The target is an Rv3651-like N-terminal domain-containing protein from Nocardia, possibly one domain of it: MCITRKVKAARTPWTVVETLDPAVDPTVVSHGGVGRDFVVLERFLQRAINAARMGTAITPDSVSRHIVATRDRGEPTNALFGQGKNKWVLHTLPVMGPQNRVHGVQFWLGPVDEDPPEPHRVTGVTWDLPNKLVHLTADCTRMSGTPDEKFTPELPLAMFWRSTTRFDHHEAVFNLLYNPHPHGRLQSTGTVQHADGHEMLWQATIRARHDHEAIGAWALLEDLTSDAARPLHPTLEQEAFREYHRTAGTYLGVVHIADGTVVTWLTDPPPWIDWNHAPDEIFPPEDRARLATAVAPDEGVVRALNHEMGYTPTRIVLSPYRGCRGKRLAIGQFFRADDAPAHGRDYHANLQHRKPNPNER

The starting design is a 73-residue minibinder: MDIMFSFVLMELFSTISEGDKPTEEELDRARRMFIEVFGLDPDDPEDRKILEKKLELLVSIYERVIKRRKERR

Structure prediction before any mutation:
């Protein structure tokens, strides 16, 4: 058996750089499948160049120019540095987001005689809050194991979260999106279920967007699953919460009141509503407009698109949500409005007639 | 009362062991929490029925969750 020295020594990994916000310098967010907390690119490059003893053949600036070129052009680059036995190769690859936008650049910088490993599985997504959608790439669909023919370039906000089986930082994301700070950013991990049922560890790197009328976020999603970095399963109490509400037939979601939309489900979504439609098709515009005037705590009835080409009356009870500043979000509990006279007579609220709230304080 | 039950459930399950069944100590703690949170009188027969239904539901949820976690492994 002959094992070549190149194969045994070929451990130079890819590095992922986020280029999400053009107003901010790029940062390193993963290296060799290990997350990095927005590391300054020039500092990272200087350390890498020094550790590999690349000498004066390569400077951080010379590498950064290729990374920026890939960011700006959306095209790979390949560059050779050094002379003689001290030759190094740089490969840069764009990490595409939706609508042909570059959300990041991954690069490999290694010896000329080394073969790079497979690039990281990473893609961009965009939260488009005015349109209440998440824009996706085909790569995001492939990373989840969903067949290419089922790719949709857009999902409603709440549907985007449905493959996530554990994510512990919802409040931070909601505040980044709905209460943005200049240069707001977040890095977090979560567990995502692959279409074949196995679980993956994904890292999300997110920067807030609040440029002019643009509201939302740019993000990178990277699969960091490895033998050393395994996804965390839901905790026992998280699974108990879900099981209880499934048993009780309780349907809870985080609602953006002004938009009349569900941002994420805390439980399973109400099964009588067909959520595979655009938000405007699920609730009629008149009903959404009435809901938009609500001030939690509140309740009322809306028509909701069912699975039979019709509408089912749905009562929504809104409670204040304390995890996001500014009272833009509420907890919505969804009930199938009861057509039975005994049940209907016991409930008098609707969105057009806000009842005096005895507990308003 | 779904929110109050969810509170008790989350609190109990955050400390409960992953055995085949909850231990008697764990069940006793659950009884005390249900009595306190729901204002039950353990000497009142109607409140005892309510308590036993809540405990049955808790055990049922525990068994389903533990079964699911074992099948995942």
């Amino acid at each position: 058996m002959c094992i070549t020295r190149k194969v045994k020594a070929a451990r130079t990994p890819w590095t992922v750089v986020e280029t999400l916000d053009p107003a901010v310098d790029p940062t390193v967010v993963s290296h060799g499948g290990v997350g990095r907390d927005f590391v300054v690119l020039e500092r990272f490059l200087q350390r890498a160049i020094n550790a590999a003893r690349m000498g004066t053949a390569i400077t951080p600036d010379s590498v950064s120019r290729h990374i920026v070129a890939t960011r700006d052009r959306g095209e790979p680059t390949n560059a050779l540095f050094g002379q003689g036995k001290n030759k190094w190769v740089l490969h840069t690859l764009p990490v595409m987001g939706p609508q042909n936008r570059v959300h990041g650049v991954q690069f490999w910088l290694g010896p000329v005689d080394e073969d790079p490993p497979e690039p990281h599985r990473v893609t961009g997504v965009t939260w488009d809050l005015p349109n209440k959608l998440v824009h996706l790439t085909a790569d995001c669909t492939r990373m989840s194991g969903t067949p290419d023919e089922k790719f949709t370039p857009e999902l409603p906000l709440a549907m985007f979260w449905r493959s996530t089986t554990r994510f512990d930082h919802h409040e931070a994301v909601f505040n980044l999106l709905y209460n943005p700070h200049p240069h707001g950013r977040l890095q977090s991990t979560g567990t995502v279920q692959h279409a074949d049922g196995h679980e993956m560890l994904w890292q999300a790197t997110i920067r807030a967007r609040h440029d002019h009328e643009a509201i939302g976020a740019w993000a990178l999603l990277e699969d960091l699953t490895s033998d050393a970095a395994r996804p965390l399963h839901p905790t026992l109490e998280q699974e108990a919460f879900r099981e209880y509400h499934r048993t009780a037939g309780t349907y809870l979601g985080v609602v953006h009141i002004a938009d009349g939309t569900v941002v994420t489900w805390l439980t399973d979504p109400p099964p009588w509503i067909d959520w595979n439609h655009a938000p405007d098709e699920i609730f009629p515009p008149e009903d959404r407009a009435r809901l938009a005037t609500a001030v939690a705590p509140d309740e009322g009835v809306v028509r909701a698109l069912n699975h039979e080409m019709g509408y089912t009356p749905t009562r929504i009870v809104l409670s204040p949500y304390r995890g996001c500043r500014g009272k833009r979000l509420a907890i919505g509990q969804f009930f199938r409005a009861d057509d039975a006279p005994a049940h209907g007579r016991d409930y008098h609220a609707n969105l057009q007639h806000r009842k005096p709230n005895p507990n308003e304080r | 009362m779904d929110i109050m039950f969810s509170f008790v459930l989350m609190e109990l399950f955050s400390t409960i062991s992953e055995g085949d069944k909850p231990t008697e100590e764990e069940l006793d703690r659950a009884r005390r929490m249900f009595i306190e949170v729901f204002g039950l009188d353990p000497d009142d027969p109607e409140d005892r029925k309510i308590l036993e239904k809540k405990l049955e539901l808790l055990v049922s949820i525990y068994e389903r969750v533990i079964k699911r976690r074992k099948e995942r492994r």

The site centers on a target helix running from L236 to A248, with the loop before it. The binder meets it with helices 1 and 3, placing hydrophobic side chains against L236, A240, F241 and Y244, and arginines beside E239 and E243. Residues numbered up to 73 below are the binder's, and higher numbers are the target's. Every structure and outcome here is computed, and none comes from a binding measurement.

## Positions 7 and 10

Problem: What happens when helix 1 takes two mutations, F to Y at position 7 and M to Q at position 10?

Solution: The variant is predicted to bind more weakly, so the starting design remains the working design. F7 has no lasting contact, and Y7 only grazes I331. M10 lies against both E237 and F241, whereas the more polar Q10 keeps only F241. That loss is a plausible cause, though this pair cannot establish it.

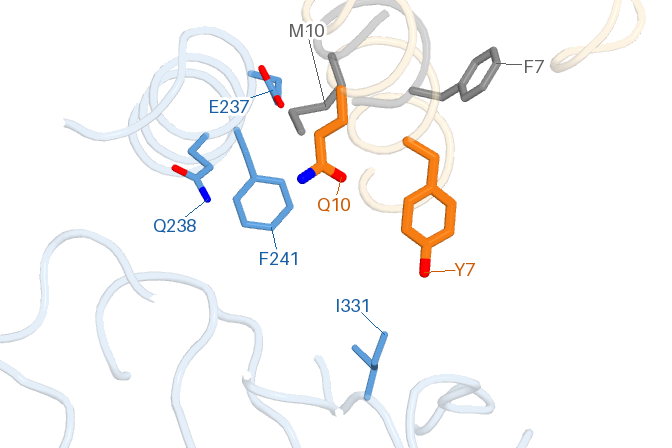
Positions 7 (F to Y) and 10 (M to Q) near E237, Q238, F241 and I331, with old side chains gray, new ones orange and target residues blue. Each close-up shows one of several predicted models, with close polar atoms joined by dashes; the discussion ignores those that don't recur across predictions.

## Positions 9 and 14

Problem: How does helix 1 respond to L to W at position 9 with S to N at position 14?

Solution: Predicted binding is much weaker, and both mutations are dropped. L9 rests on Y244 and S14 on E237, but the variant cannot be placed reliably, so its contacts are unknown. Larger side chains may crowd this face, and either could be responsible.

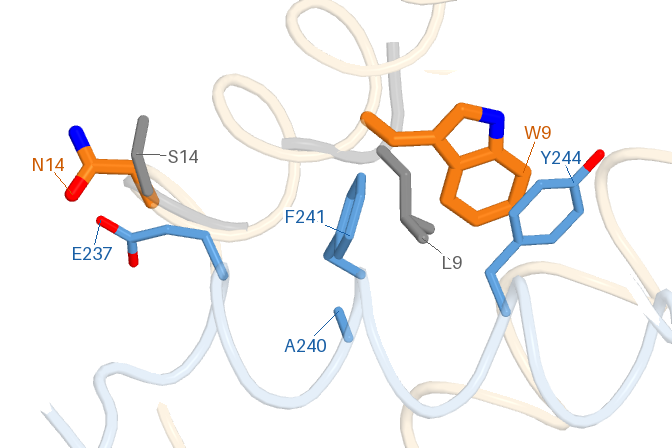
L to W at position 9 and S to N at position 14, laid onto the earlier pose near E237, A240, F241 and Y244.

## Position 1

Problem: Does M to S at position 1, the binder's N-terminus, make a difference?

Solution: This variant is predicted to bind more tightly and becomes the working design. M1 has no consistent partner, and S1 merely brushes R361, too little to explain the gain. Serine often caps the start of a helix well, so it may steady helix 1.

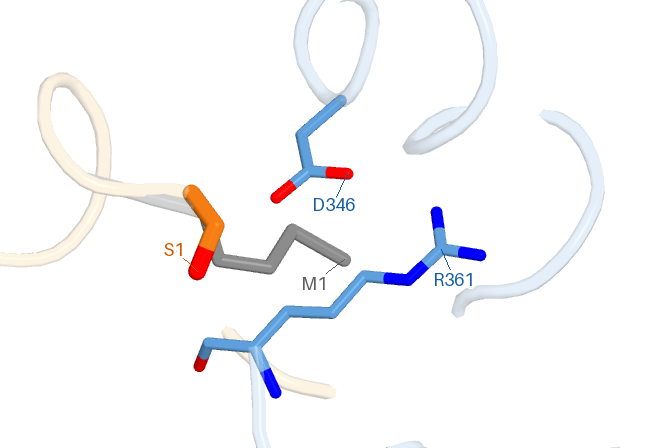
M to S at position 1 near D346 and R361, with the old binder laid onto the new pose.

## Positions 1 and 2

Problem: What follows from S to M at position 1 together with D to N at position 2?

Solution: The pair is predicted to bind more weakly and is set aside. Position 1 trades a faint touch on R361 for one on Y244. D2 hydrogen-bonds to Y244 and nestles against it and T250, while N2 has only a hydrogen bond from its backbone to Y244. S6 gains contact with Y244. Undoing the helpful serine could account for the decline without any cost from N2.

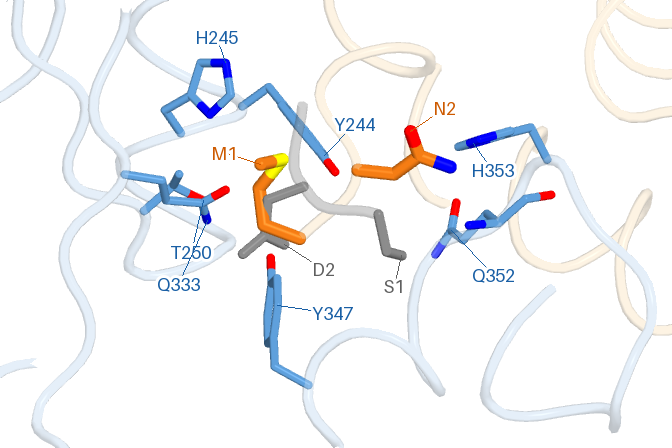
S to M at position 1 and D to N at position 2, with Y244, H245, T250 and Q333 among the target residues drawn.

## Position 10

Problem: What does M to Q at position 10 do by itself?

Solution: It is predicted to bind far more weakly, so M10 stays. Glutamine again keeps F241 and loses E237, and S14 also comes away from E237. Methionine's flexible, nonpolar chain probably suits the aromatic ring and the glutamate's carbon stem better than an amide does.

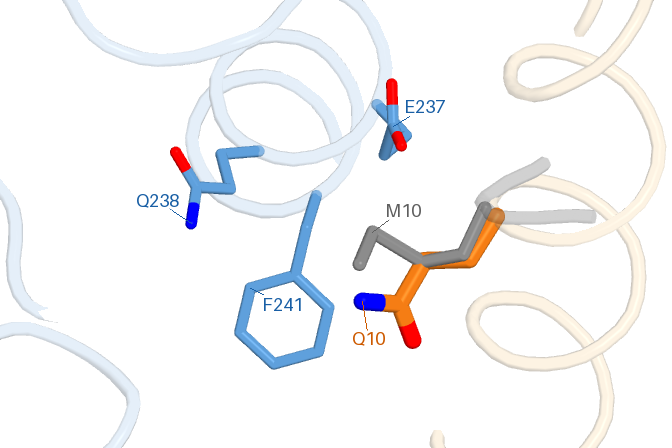
M to Q at position 10 beside E237, Q238 and F241.

## Positions 47 and 72

Problem: How does the binder fare with D to I at position 47, in helix 3, and R to F at position 72, in the tail?

Solution: Much weaker binding is predicted, and neither mutation is kept. Position 47 has no regular contact in either form. R72 leans on H233 and forms a salt bridge with E239, and F72 does neither. S14 loses E237 too. The missing charge pair is a likely contributor, although I47 could affect the binder's own fold.

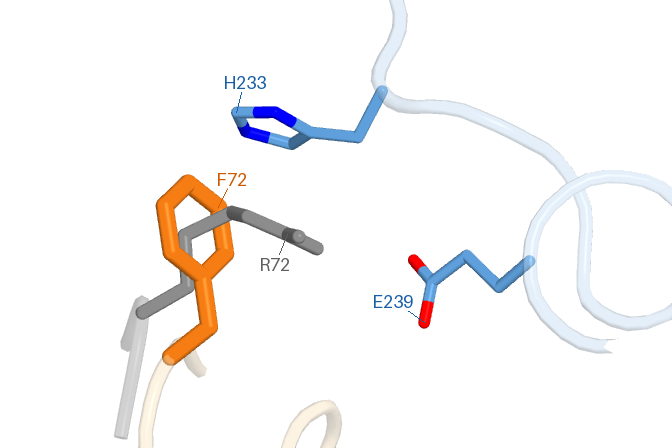
R to F at position 72 near H233 and E239.

## Positions 18 and 38

Problem: What comes of E to W at position 18, in a loop, plus F to Y at position 38, in helix 2?

Solution: The variant is predicted to bind far more weakly and is discarded. In the working design, E18 sits against L236 and F38 just reaches R361. No dependable arrangement emerges for the variant. A bulky tryptophan might crowd L236, but the two effects cannot be separated.

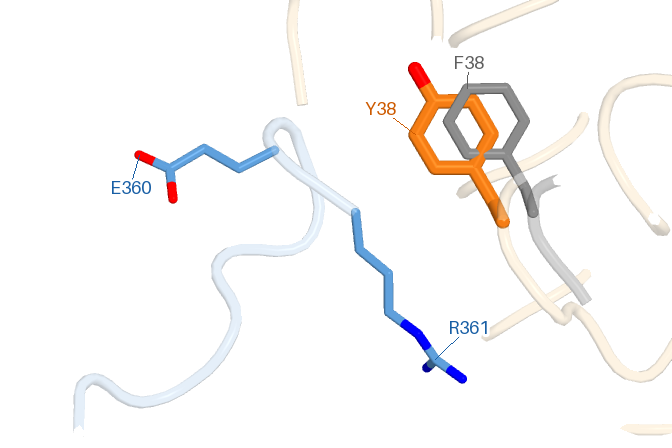
F to Y at position 38 near E360 and R361.

## Positions 39 and 69

Problem: What is the effect of G to M at loop position 39 with R to S at position 69, in helix 3?

Solution: Predicted binding weakens, leaving the working design unchanged. G39 has no steady partner, while M39 hydrogen-bonds through its backbone to R361. R69 hydrogen-bonds to the P234 backbone, lies along L236 and E239, and forms a salt bridge with E239. The short S69 retains only a trace of contact with L236, and V65 loses L236. These losses probably outweigh the new bond.

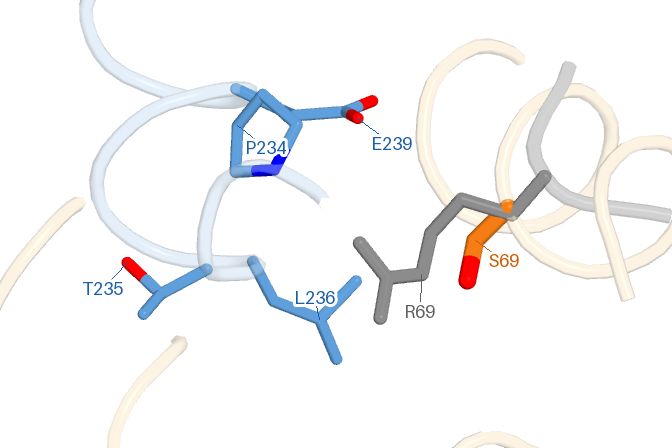
R to S at position 69 beside P234, T235, L236 and E239.

## Positions 1 and 54

Problem: Where does S to M at position 1 lead when paired with K to L at position 54, in helix 3?

Solution: It leads to much weaker predicted binding, so S1 and K54 remain. M1 loses the serine's light touch on R361. K54 hydrogen-bonds to the R361 backbone, which leucine's side chain cannot do, and S14 slips off E237. Since position 1 already favors serine, the share due to L54 is uncertain.

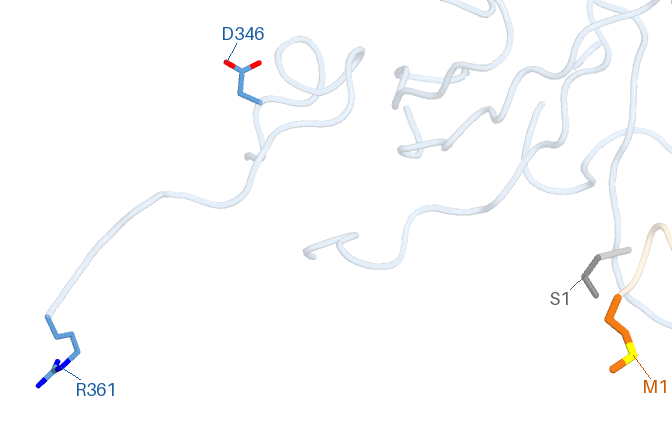
S to M at position 1 near D346 and R361.

## Position 72

Problem: What happens with R to S at position 72 alone?

Solution: This variant is predicted to bind more weakly and is not adopted. Serine gives up both the contact with H233 and the salt bridge with E239. Elsewhere S6 gains Y244, but S14 loses E237 and V65 loses L236. Neither serine nor phenylalanine reproduces arginine's contacts, suggesting that reach and positive charge matter here.

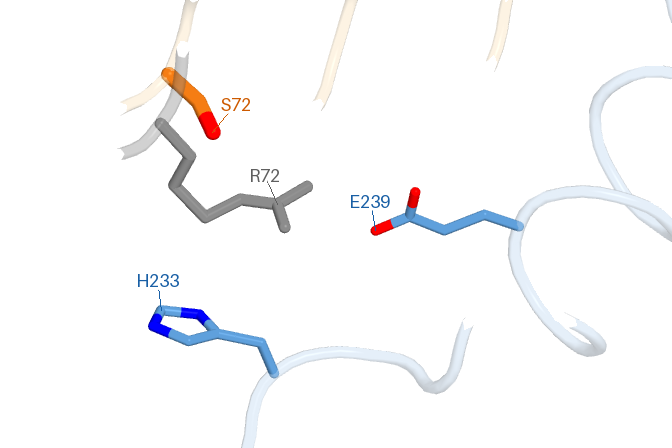
R to S at position 72 near H233 and E239.

## Positions 2 and 10

Problem: How do D to N at position 2 and M to F at position 10 work together?

Solution: The variant is predicted to bind about as tightly as the working design, which stays in place. N2 still hydrogen-bonds to and rests on Y244 but loses T250. F10 keeps E237 and F241 and adds Q238, while S6 gains Y244. This fits a preference for a hydrophobic residue at position 10, although opposing effects could be canceling.

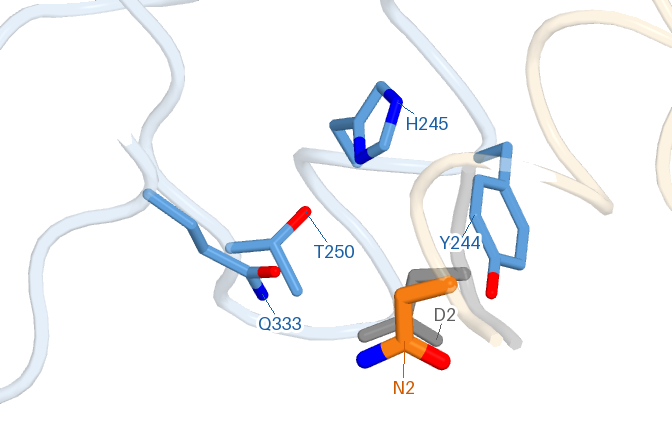
D to N at position 2 near Y244, H245, T250 and Q333.

## Positions 6 and 36

Problem: What results from S to W at position 6, in helix 1, with E to I at position 36, in helix 2?

Solution: Binding is predicted to be far weaker, and both are left behind. S6 fits against F241 and H245 and hydrogen-bonds to H245, while E36 has no stable contact. The variant's placement is too uncertain to read. Tryptophan probably overfills the space that serine occupies, though I36 may contribute.

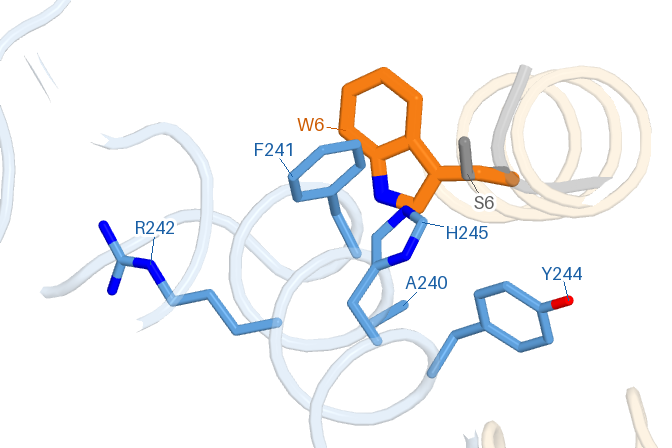
S to W at position 6, laid onto the earlier pose near A240, F241, R242, Y244 and H245.

## Positions 7 and 11

Problem: What do F to Y at position 7 and E to K at position 11 do in helix 1?

Solution: Together they are predicted to bind more tightly, and both enter the working design. Neither position holds a steady contact before or after, so contacts do not explain the result. Swapping a negative charge for a positive one might suit the glutamate-rich target helix, but neither mutation can be credited alone.

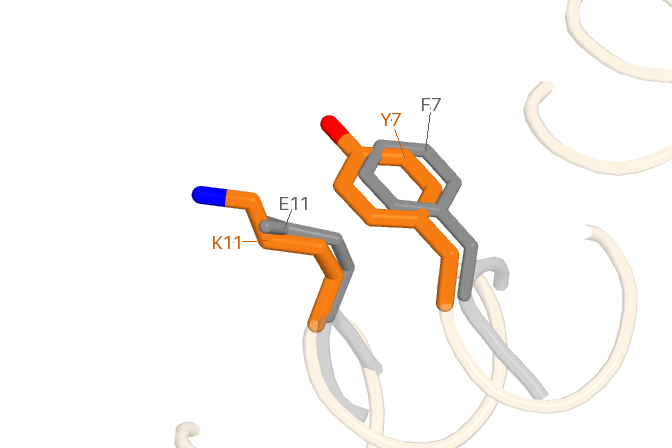
F to Y at position 7 and E to K at position 11, with no target residue close enough to draw.

## Positions 9 and 38

Problem: What about L to I at position 9, in helix 1, with F to D at position 38, in helix 2?

Solution: Tighter binding is predicted, and both mutations are carried forward. I9 keeps leucine's contact with Y244 and adds A240. In helix 3, V65 gains A240 and I66 gains L236. Position 38 has no persistent contact in either form here. Isoleucine's branching may let both helices settle closer, but an indirect effect of D38 remains possible.

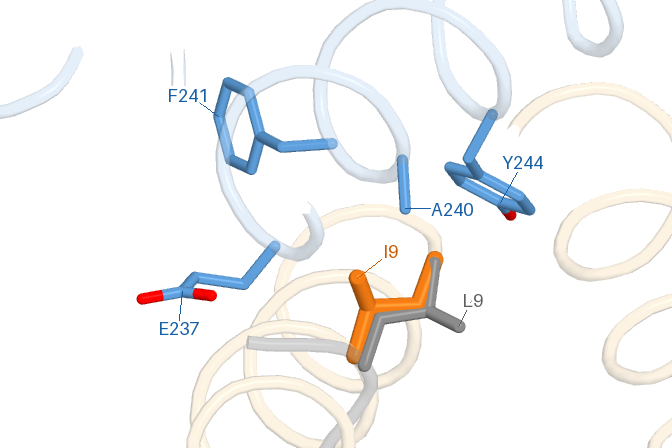
L to I at position 9 beside E237, A240, F241 and Y244.

## What this target wants

The best design overall is this last variant, with S1, Y7, I9, K11 and D38: SDIMFSYVIMKLFSTISEGDKPTEEELDRARRMFIEVDGLDPDDPEDRKILEKKLELLVSIYERVIKRRKERR

It is predicted to bind far more tightly than the starting design, and its interface is modeled with confidence.

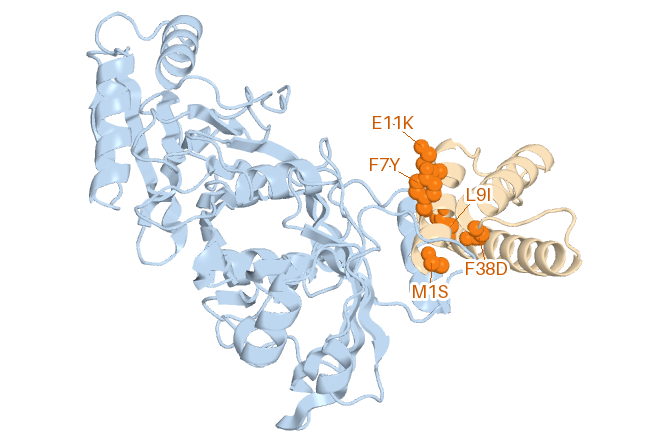
The final complex, with the target pale blue, the binder pale orange and side chains that differ from the start as orange spheres.

The predictions favor a hydrophobic face against the target helix. I9 covers A240 and Y244, M10 covers E237 and F241, and F13 reaches L236, E237 and A240. F5, L57, I61, V65 and I66 complete this face, though they are never varied. Small polar residues border it, with D2 hydrogen-bonding to Y244 and Q333, and S6 to H245.

Along the acidic edge, the favored design uses long, positive side chains. R69 and R72 pair with E239, and the untested R64 and R68 pair with E243. Outside the main interface, the predictions prefer S1, and Y7 with K11 as a pair.

They disfavor glutamine at position 10 and the loss of arginine at 72. More tentatively, since these mutations come in pairs, they argue against shortening R69, replacing K54 with leucine, or placing tryptophan at position 6, 9 or 18.